# A nanobody against a methyltransferase type 12 domain

How does a binder hold a surface where oily helical side chains lie beside polar loops? Covering the hydrophobic groups is rewarding, but any polar group buried along the way gives up its water and needs a new partner. That is the problem posed by our target, a methyltransferase type 12 domain-containing protein from Bacteroidota.

Here is the target: METIDTIKLLGQVPNQAPQVWADIGAGTGVFTVALQMLLAPQSTVWAVDKNPHVLWSLPKQNEVNISVEEGNFERAMDLPLFDGIVMANALHYATDPAVVLQNVLQHLKPSGTFILIEYDTSIPNPPWVPYPVSLAHFQKLASQLGLNSPKELHRVSSQYGQNSIYSVSCQSLQKS

And here is the starting nanobody: EVQLVESGGGLVQAGGSLRLSCVASGILSEDGFTAWYRQPPGNERDWVATILSDLTKYADSVKGRFTVSRDNAKNTLYLQMNSLEPEDTATYYCWDQANMIWGQGTLVTVSS

Here is the predicted structure of the unmutated complex.
């Protein structure tokens, strides 16, 4: 993949009123910064990663604050409820994605938006993409976890076996 | 190993224009955000503008007067500053998200 269109992968996020979003498995903060650019001023992005060191260096942009938190999405996390959650290129490290998603989605408000960004393949490529989550696999997981049908936001070419990177959004079907 | 060097600052009369350049020693990532910040004398560093691909965003105080752009062939980020006001006086820094680095800064002084 020559270029990742980070903004297009996030699709249309709310930009008319302040929101609180999380970037779970934020890494170096590419999608944290993208959320800063897309969300309304006075919003907050929680950048959550096992190794958050570089995230503390991210500067404020667009009047959107960053709250950096050390967290392991395979274990309980001390996080608030979010209007939206992004997991980008993080879920494929989980041997049991259903357990991880259940853990993460407990922090999503009713009617909140979950966005997944992953490689659309079922073929492992360790150590980089050891447990891939194809779109078809995620659609099954979403049904099992009480999410509505995932809607594809964007798709880009990938250098990994020429598989695409997809993004999807969905919302909890649980009533408040 | 990527280093950023700003240039183009100087003394200018209110209402004037300047173009700042930020030259990178390595290739700037198209996937990473690049941005301009400024630090007025005695104040904190404030966000000015950010560019990623087609997306540009500006602080309210500079909208309509400043334009950020990027020339990938020259490995250079620009800030075109028009209709300058004394409140624009600051050291201007470029920032590259992919490498998490700042430039050294270039001073802009806007006189009445």
């Amino acid at each position: 993949m020559e270029t990742i269109d980070t903004i297009k992968l996030l699709g249309q996020v709310p930009n008319q009123a302040p929101q609180v979003w999380a970037d779970i498995g934020a890494g170096t903060g590419v999608f944290t910064v993208a959320l800063q650019m897309l969300l309304a001023p006075q919003s907050t992005v929680w950048a959550v990663d096992k190794n958050p060191h570089v995230l503390w260096s991210l500067p404020k942009q667009n009047e959107v604050n960053i709250s950096v938190e050390e967290g392991n999405f395979e274990r309980a996390m001390d996080l608030p409820l979010f209007d939206g959650i992004v997991m980008a290129n993080a879920l494929h490290y989980a041997t049991d994605p259903a357990v991880v998603l259940q853990n993460v989605l407990q922090h999503l408000k009713p009617s909140g938006t979950f966005i997944l960004i992953e490689y659309d393949t079922s073929i492992p490529n360790p150590p980089w993409v050891p447990y891939p989550v194809s779109l078809a696999h995620f659609q099954k997981l979403a049904s099992q976890l009480g999410l509505n049908s995932p809607k594809e936001l964007h798709r880009v070419s990938s250098q990994y076996g020429q598989n695409s990177i997809y993004s999807v959004s969905c919302q909890s079907l649980q009533k408040s | 190993e990527v280093q950023l060097v700003e240039s183009g600052g100087g003394l200018v009369q209110a209402g004037g224009s300047l173009r700042l350049s930020c030259v990178a020693s390595g290739i700037l990532s198209e996937d990473g955000f690049t941005a301009w910040y400024r630090q007025p004398p005695g104040n904190e560093r404030d966000w000015v503008a950010t560019i990623l691909s087609d997306l540009t965003k500006y602080a309210d105080s500079v909208k309509g007067r400043f334009t950020v752009s990027r020339d990938n062939a020259k490995n250079t980020l620009y800030l075109q500053m028009n209709s300058l006001e004394p409140e624009d006086t600051a050291t201007y820094y470029c920032w590259d998200q992919a490498n998490m680095i700042w430039g050294q800064g270039t001073l802009v002084t806007v006189s009445s």

Every structure and every effect on binding you will meet comes from computation, with no experiment behind it. We number residues sequentially along each chain, without an antibody scheme. Each round makes replacements in the parent, our best design so far.

## CDR2 and the target's M37 and Q61

We set the K57V variant against the parent, and its predicted binding is far inferior. The nanobody's K57, in CDR2, lies against the target's M37 and hydrogen-bonds to its backbone. Valine keeps the nonpolar contact but has no side-chain donor, so the missing bond is a likely cause.

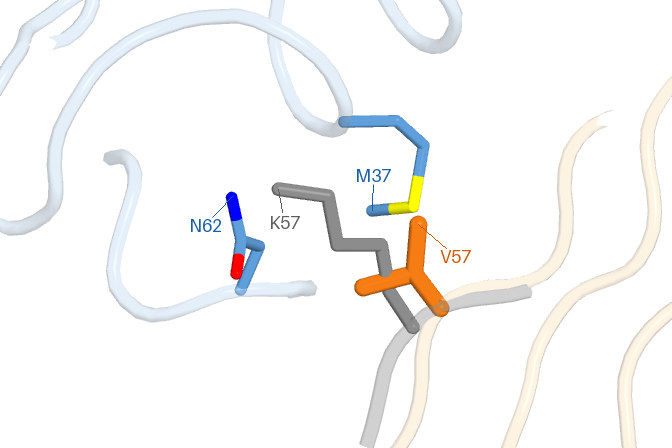
K57V near target M37 and N62, with the old side chain gray, the new one orange and target residues blue. Only one of the repeated predictions is pictured each time, with dashes for its possible hydrogen bonds; the description keeps to bonds found in a majority of the models.

When T50R is introduced, modelled binding is greatly weakened. The parent's T50, also in CDR2, fits against target M37 and Q61 and hydrogen-bonds to Q61. The variant has no reliable placement, so we can only infer that a long, charged arginine is hard to accommodate here.

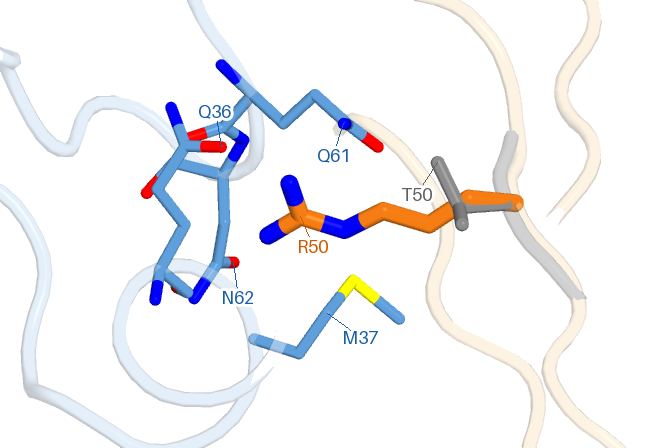
T50R laid onto the parent's pose, near target Q36, M37, Q61 and N62.

If E30Y and T50Y are made together, binding is likely to be much poorer. In CDR1, E30 only grazes target T3, whereas tyrosine reaches I4, V30 and F31. But the nanobody shifts: Y50 meets target V33 and P59 instead of M37 and Q61, and framework residue Y37 loses its hydrogen bond to the target's K60 backbone. The new contacts apparently cannot pay for that disruption.

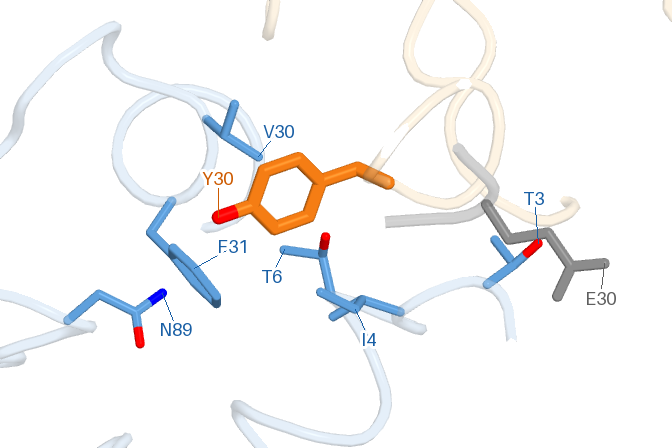
E30Y with the old binder laid onto the new pose, near target I4, V30 and F31.

## CDR1 and its neighbors

Were the nanobody to take on E30D and F33Y, we would predict a loss of binding. D30 gains a hydrogen bond to target T3. However, the nanobody's F33 covers a hydrophobic patch, the target's V33, A34 and M37, and tyrosine keeps only V33 while reaching Q61. In CDR3, W95 also loses target L58. Poorer hydrophobic coverage may outweigh the new bond.

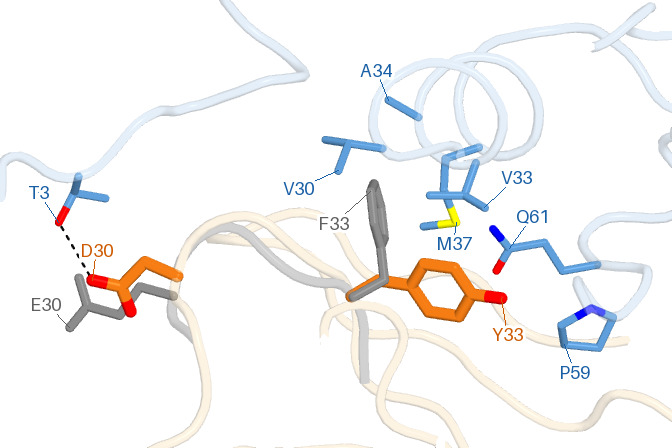
E30D and F33Y near target T3, V33, A34, M37 and Q61.

Computationally, the nanobody carrying D31H and A35Y binds far less favorably than the parent. Both CDR1 residues start with only glancing contacts, D31 with target T3 and V30, and A35 with Q61. Tyrosine may demand more room than alanine leaves, but the variant's placement is too uncertain to tell.

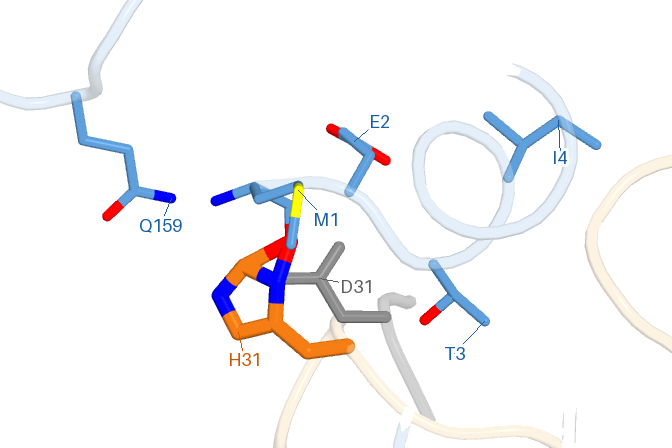
D31H near target M1, E2, T3 and I4.

We would expect the E30P, A35G and L55G variant to bind much more weakly than the parent. Glycine removes the CDR2 leucine side chain that covers target I7 and M37, while the other replacements alter the backbone freedom of CDR1. No dependable bound structure emerges, and any of these could contribute.

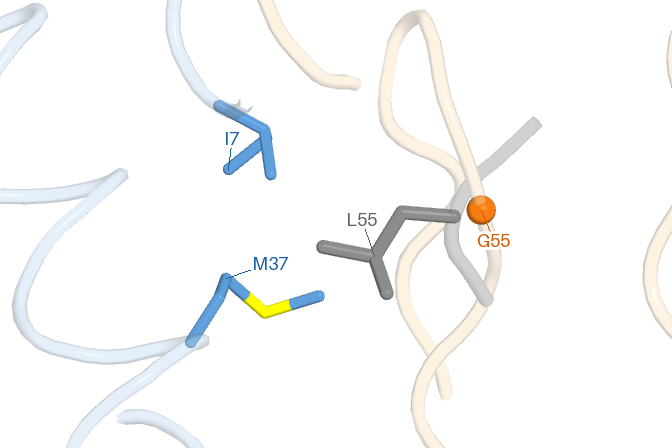
L55G laid onto the parent's pose, near target I7 and M37.

Set against the parent, the F33L and L55F variant shows inferior predicted binding. F55 keeps leucine's contacts with target I7 and M37, and framework residue W47 picks up M37. L33, though, retains only target V33. The patch seems less well covered in this combination, but we cannot separate the two replacements.

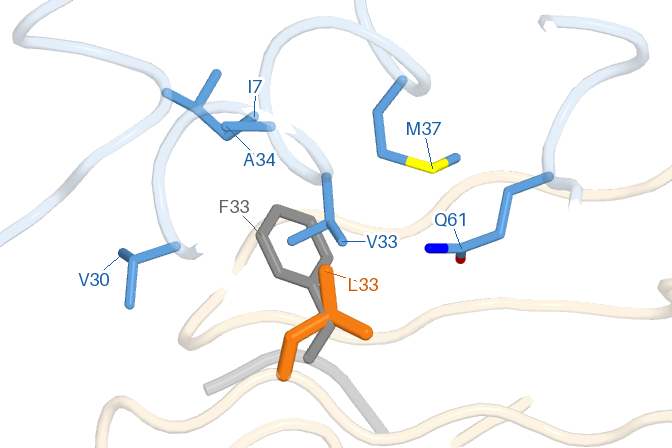
F33L near target V33, A34 and M37.

When D31S, A35V and L52G are introduced, modelled binding is essentially unchanged, and we keep the parent. S31 meets target D5, V35 still just brushes Q61, and G52 in CDR2 gives up leucine's contact with I7. The nanobody shifts, gaining a hydrogen bond from its Q97 to target T6 but losing CDR3 contacts with V54 and L58. Gains and losses may cancel.

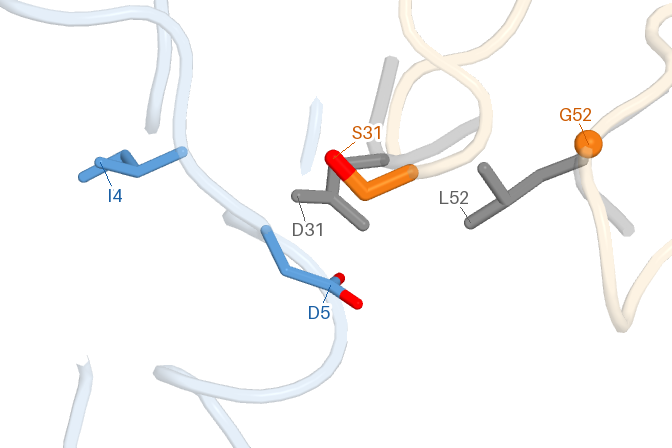
D31S and L52G with the old binder laid onto the new pose, near target I4 and D5.

If D31E, T50R and L55I are made, binding is likely to be far poorer, and no trustworthy complex is obtained. The outer two replacements are chemically mild, lengthening an acid near target T3 and reshaping a hydrophobe on I7 and M37. Suspicion falls on arginine, which has the same predicted effect alone.

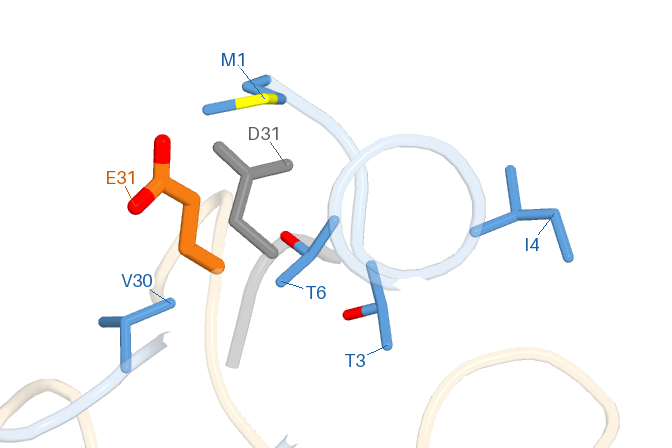
D31E near target T3, I4 and V30.

Were the nanobody to take on F33Y alone, the computed result would be a loss of binding. Tyrosine keeps target V33 and hydrogen-bonds to Q61, but leaves A34 and M37. Here the replacement is isolated, and it suggests that a hydroxyl, even with a partner, does not make up for lost nonpolar contact.

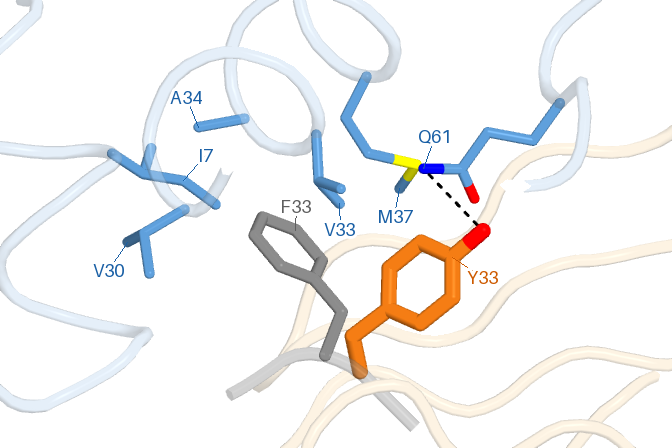
F33Y near target V33, A34, M37 and Q61.

## CDR3, from the target's T28 to P59

Computationally, the nanobody carrying T50L, Q97N and M100L compares very unfavorably with the parent. Leucine cannot make T50's hydrogen bond to target Q61. Asparagine shortens Q97, which bonds to the target's T28 backbone, and M100L puts a branched chain where flexible methionine lies along V54, S57 and L58. With no credible docked arrangement, the cause stays unresolved.

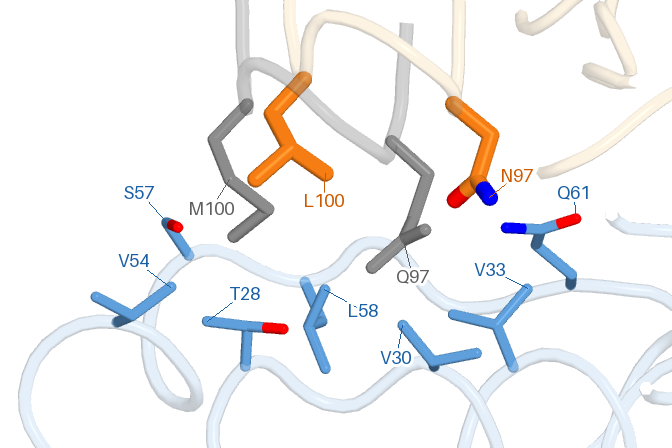
Q97N and M100L near target T28, V54, S57 and L58.

We would expect the S53G and Q97H variant to bind more tightly than the parent. H97 preserves glutamine's hydrogen bond to the target's T28 backbone and its contact with V33, and adds V30. A ring offering both a donor and a flat face plausibly suits this spot. Position 53, in CDR2, has no lasting contact either way, though glycine could influence the loop's shape. Both replacements go forward into the new parent.

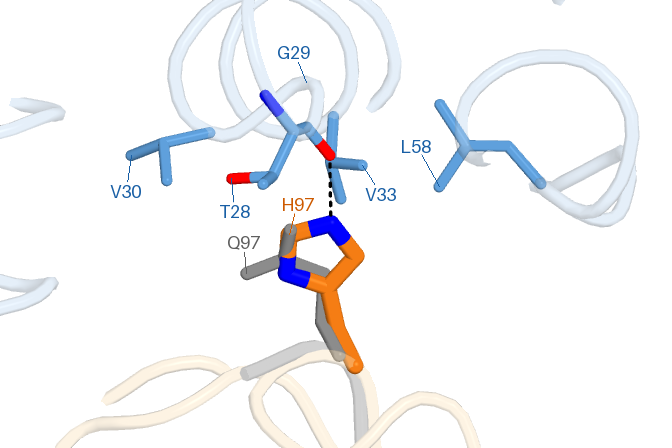
Q97H near target T28, V30 and V33.

We set the W95S variant against this parent, and its predicted binding is far inferior. The nanobody's W95 rests on target P59, and a broad aromatic face is a natural partner for proline's ring. Serine offers almost none of that surface, which may be why the complex becomes poorly defined.

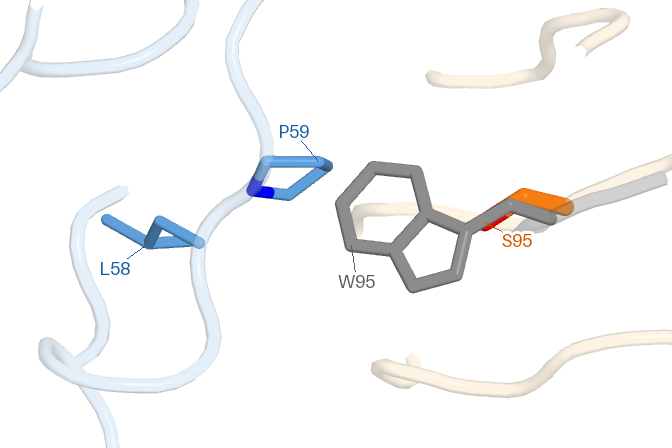
W95S near target L58 and P59.

## CDR1 and CDR2, from the target's N-terminus to M37

When D31G, G53A and K57G are introduced, modelled binding is sharply weakened. G31 removes an acid near target E2 and trades contact with I4 for a backbone hydrogen bond to T3, while A53 reaches I4. But where K57 lies along target M37 and N62, glycine scarcely reaches M37. As with valine earlier, losing the lysine is a plausible cost.

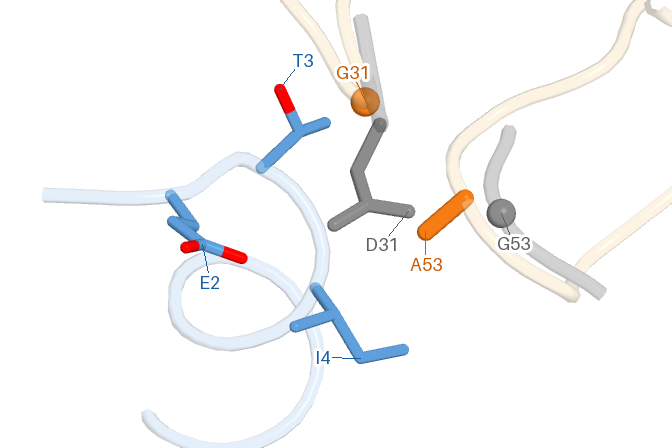
D31G and G53A near target E2, T3 and I4.

If F33L is made, binding is likely to be better. Leucine keeps target V33 and M37 and exchanges A34 for Q61, while the nanobody's L52 takes over A34. The patch thus stays covered, unlike in the earlier F33L and L55F variant, which also had a different parent. Leucine's value apparently depends on its neighbors, and L33 goes forward.

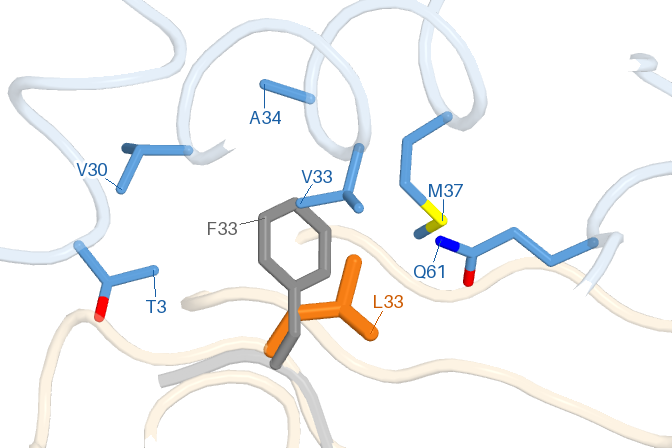
F33L near target V33, A34, M37 and Q61.

Were the nanobody to take on G32E, L33F and L55F, we would predict a further improvement. The restored F33 covers target I7, V33 and A34, and F55 holds I7 and M37. The nanobody's W47 gains M37 and a hydrogen bond to Q61, while L52 moves from I7 and A34 to I4. E32, in CDR1, merely skims target V30. The two rings may fill the surface well together, but no replacement is isolated. This becomes the parent.

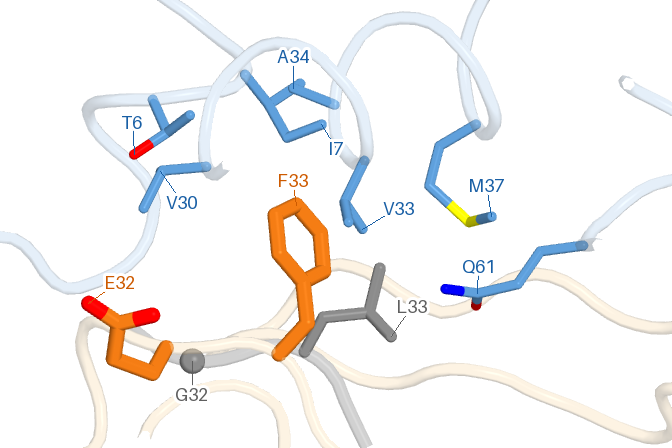
G32E and L33F near target I7, V30, V33 and A34.

Computationally, the nanobody carrying E30D, E32V and D54Y binds less favorably than the parent. D30 comes just within reach of target M1 and T3, V32 loses glutamate's faint contact with V30, and Y54 in CDR2 grazes E2. The nanobody's M100 even gains target S57. These small differences do not explain the decline.

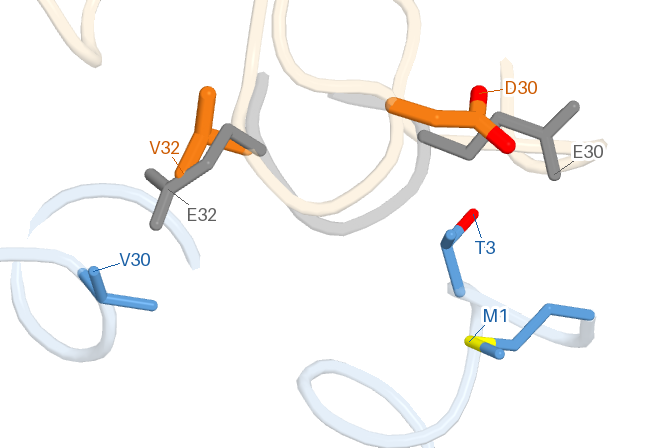
E30D and E32V near target M1, T3 and V30.

We would expect the F33Y, G53K and W95A variant to bind far more weakly than the parent. It adds a hydroxyl at the hydrophobic patch, puts a charge near target I4, and removes the ring covering L58 and P59. The variant cannot be placed with confidence. Earlier rounds make positions 33 and 95 the likelier causes.

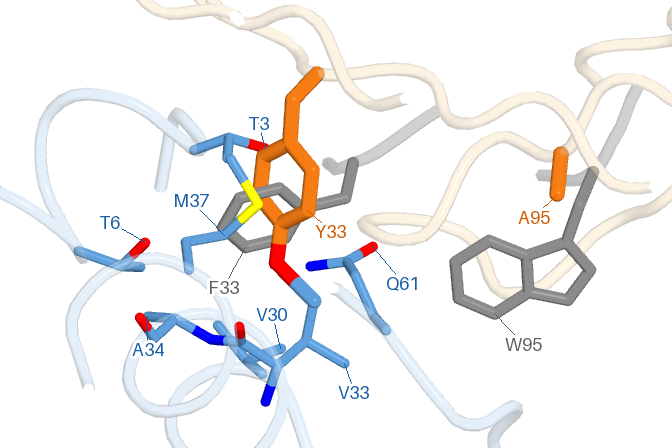
F33Y and W95A near target V33, A34, M37 and Q61.

## The whole interface

The best design carries G32E, S53G, L55F and Q97H, with phenylalanine back at position 33. It is predicted to bind far better than the start, through a confidently modelled interface.

Its sequence is: EVQLVESGGGLVQAGGSLRLSCVASGILSEDEFTAWYRQPPGNERDWVATILGDFTKYADSVKGRFTVSRDNAKNTLYLQMNSLEPEDTATYYCWDHANMIWGQGTLVTVSS

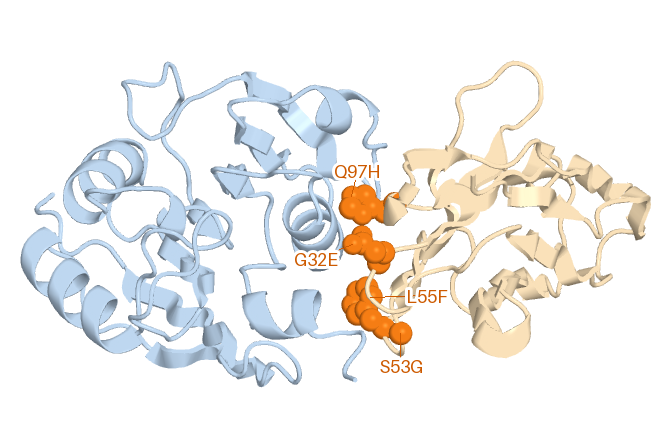
The final complex, with the target pale blue, the nanobody pale orange and side chains that differ from the start as orange spheres.

So what does this target want? The predictions favor nonpolar side chains at nanobody positions 33 and 55, covering target I7, V33, A34 and M37. Phenylalanine at both serves in the best design, and leucine can serve at either, depending on context. They also favor tryptophan at 95, joined by Y37, M100 and W102 along the target's V54, L58 and P59, although those three are never varied alone.

Around this hydrophobic core, the models favor well-placed hydrogen bonds: compact T50 and framework W47 to target Q61, long K57 to the M37 backbone, H97 to the T28 backbone, and Y37 to the K60 backbone. They argue against bulk at position 50, tyrosine at 33, and short side chains at 57 or 95. Nor do they reward new contacts near the target's N-terminus when the central ones are given up.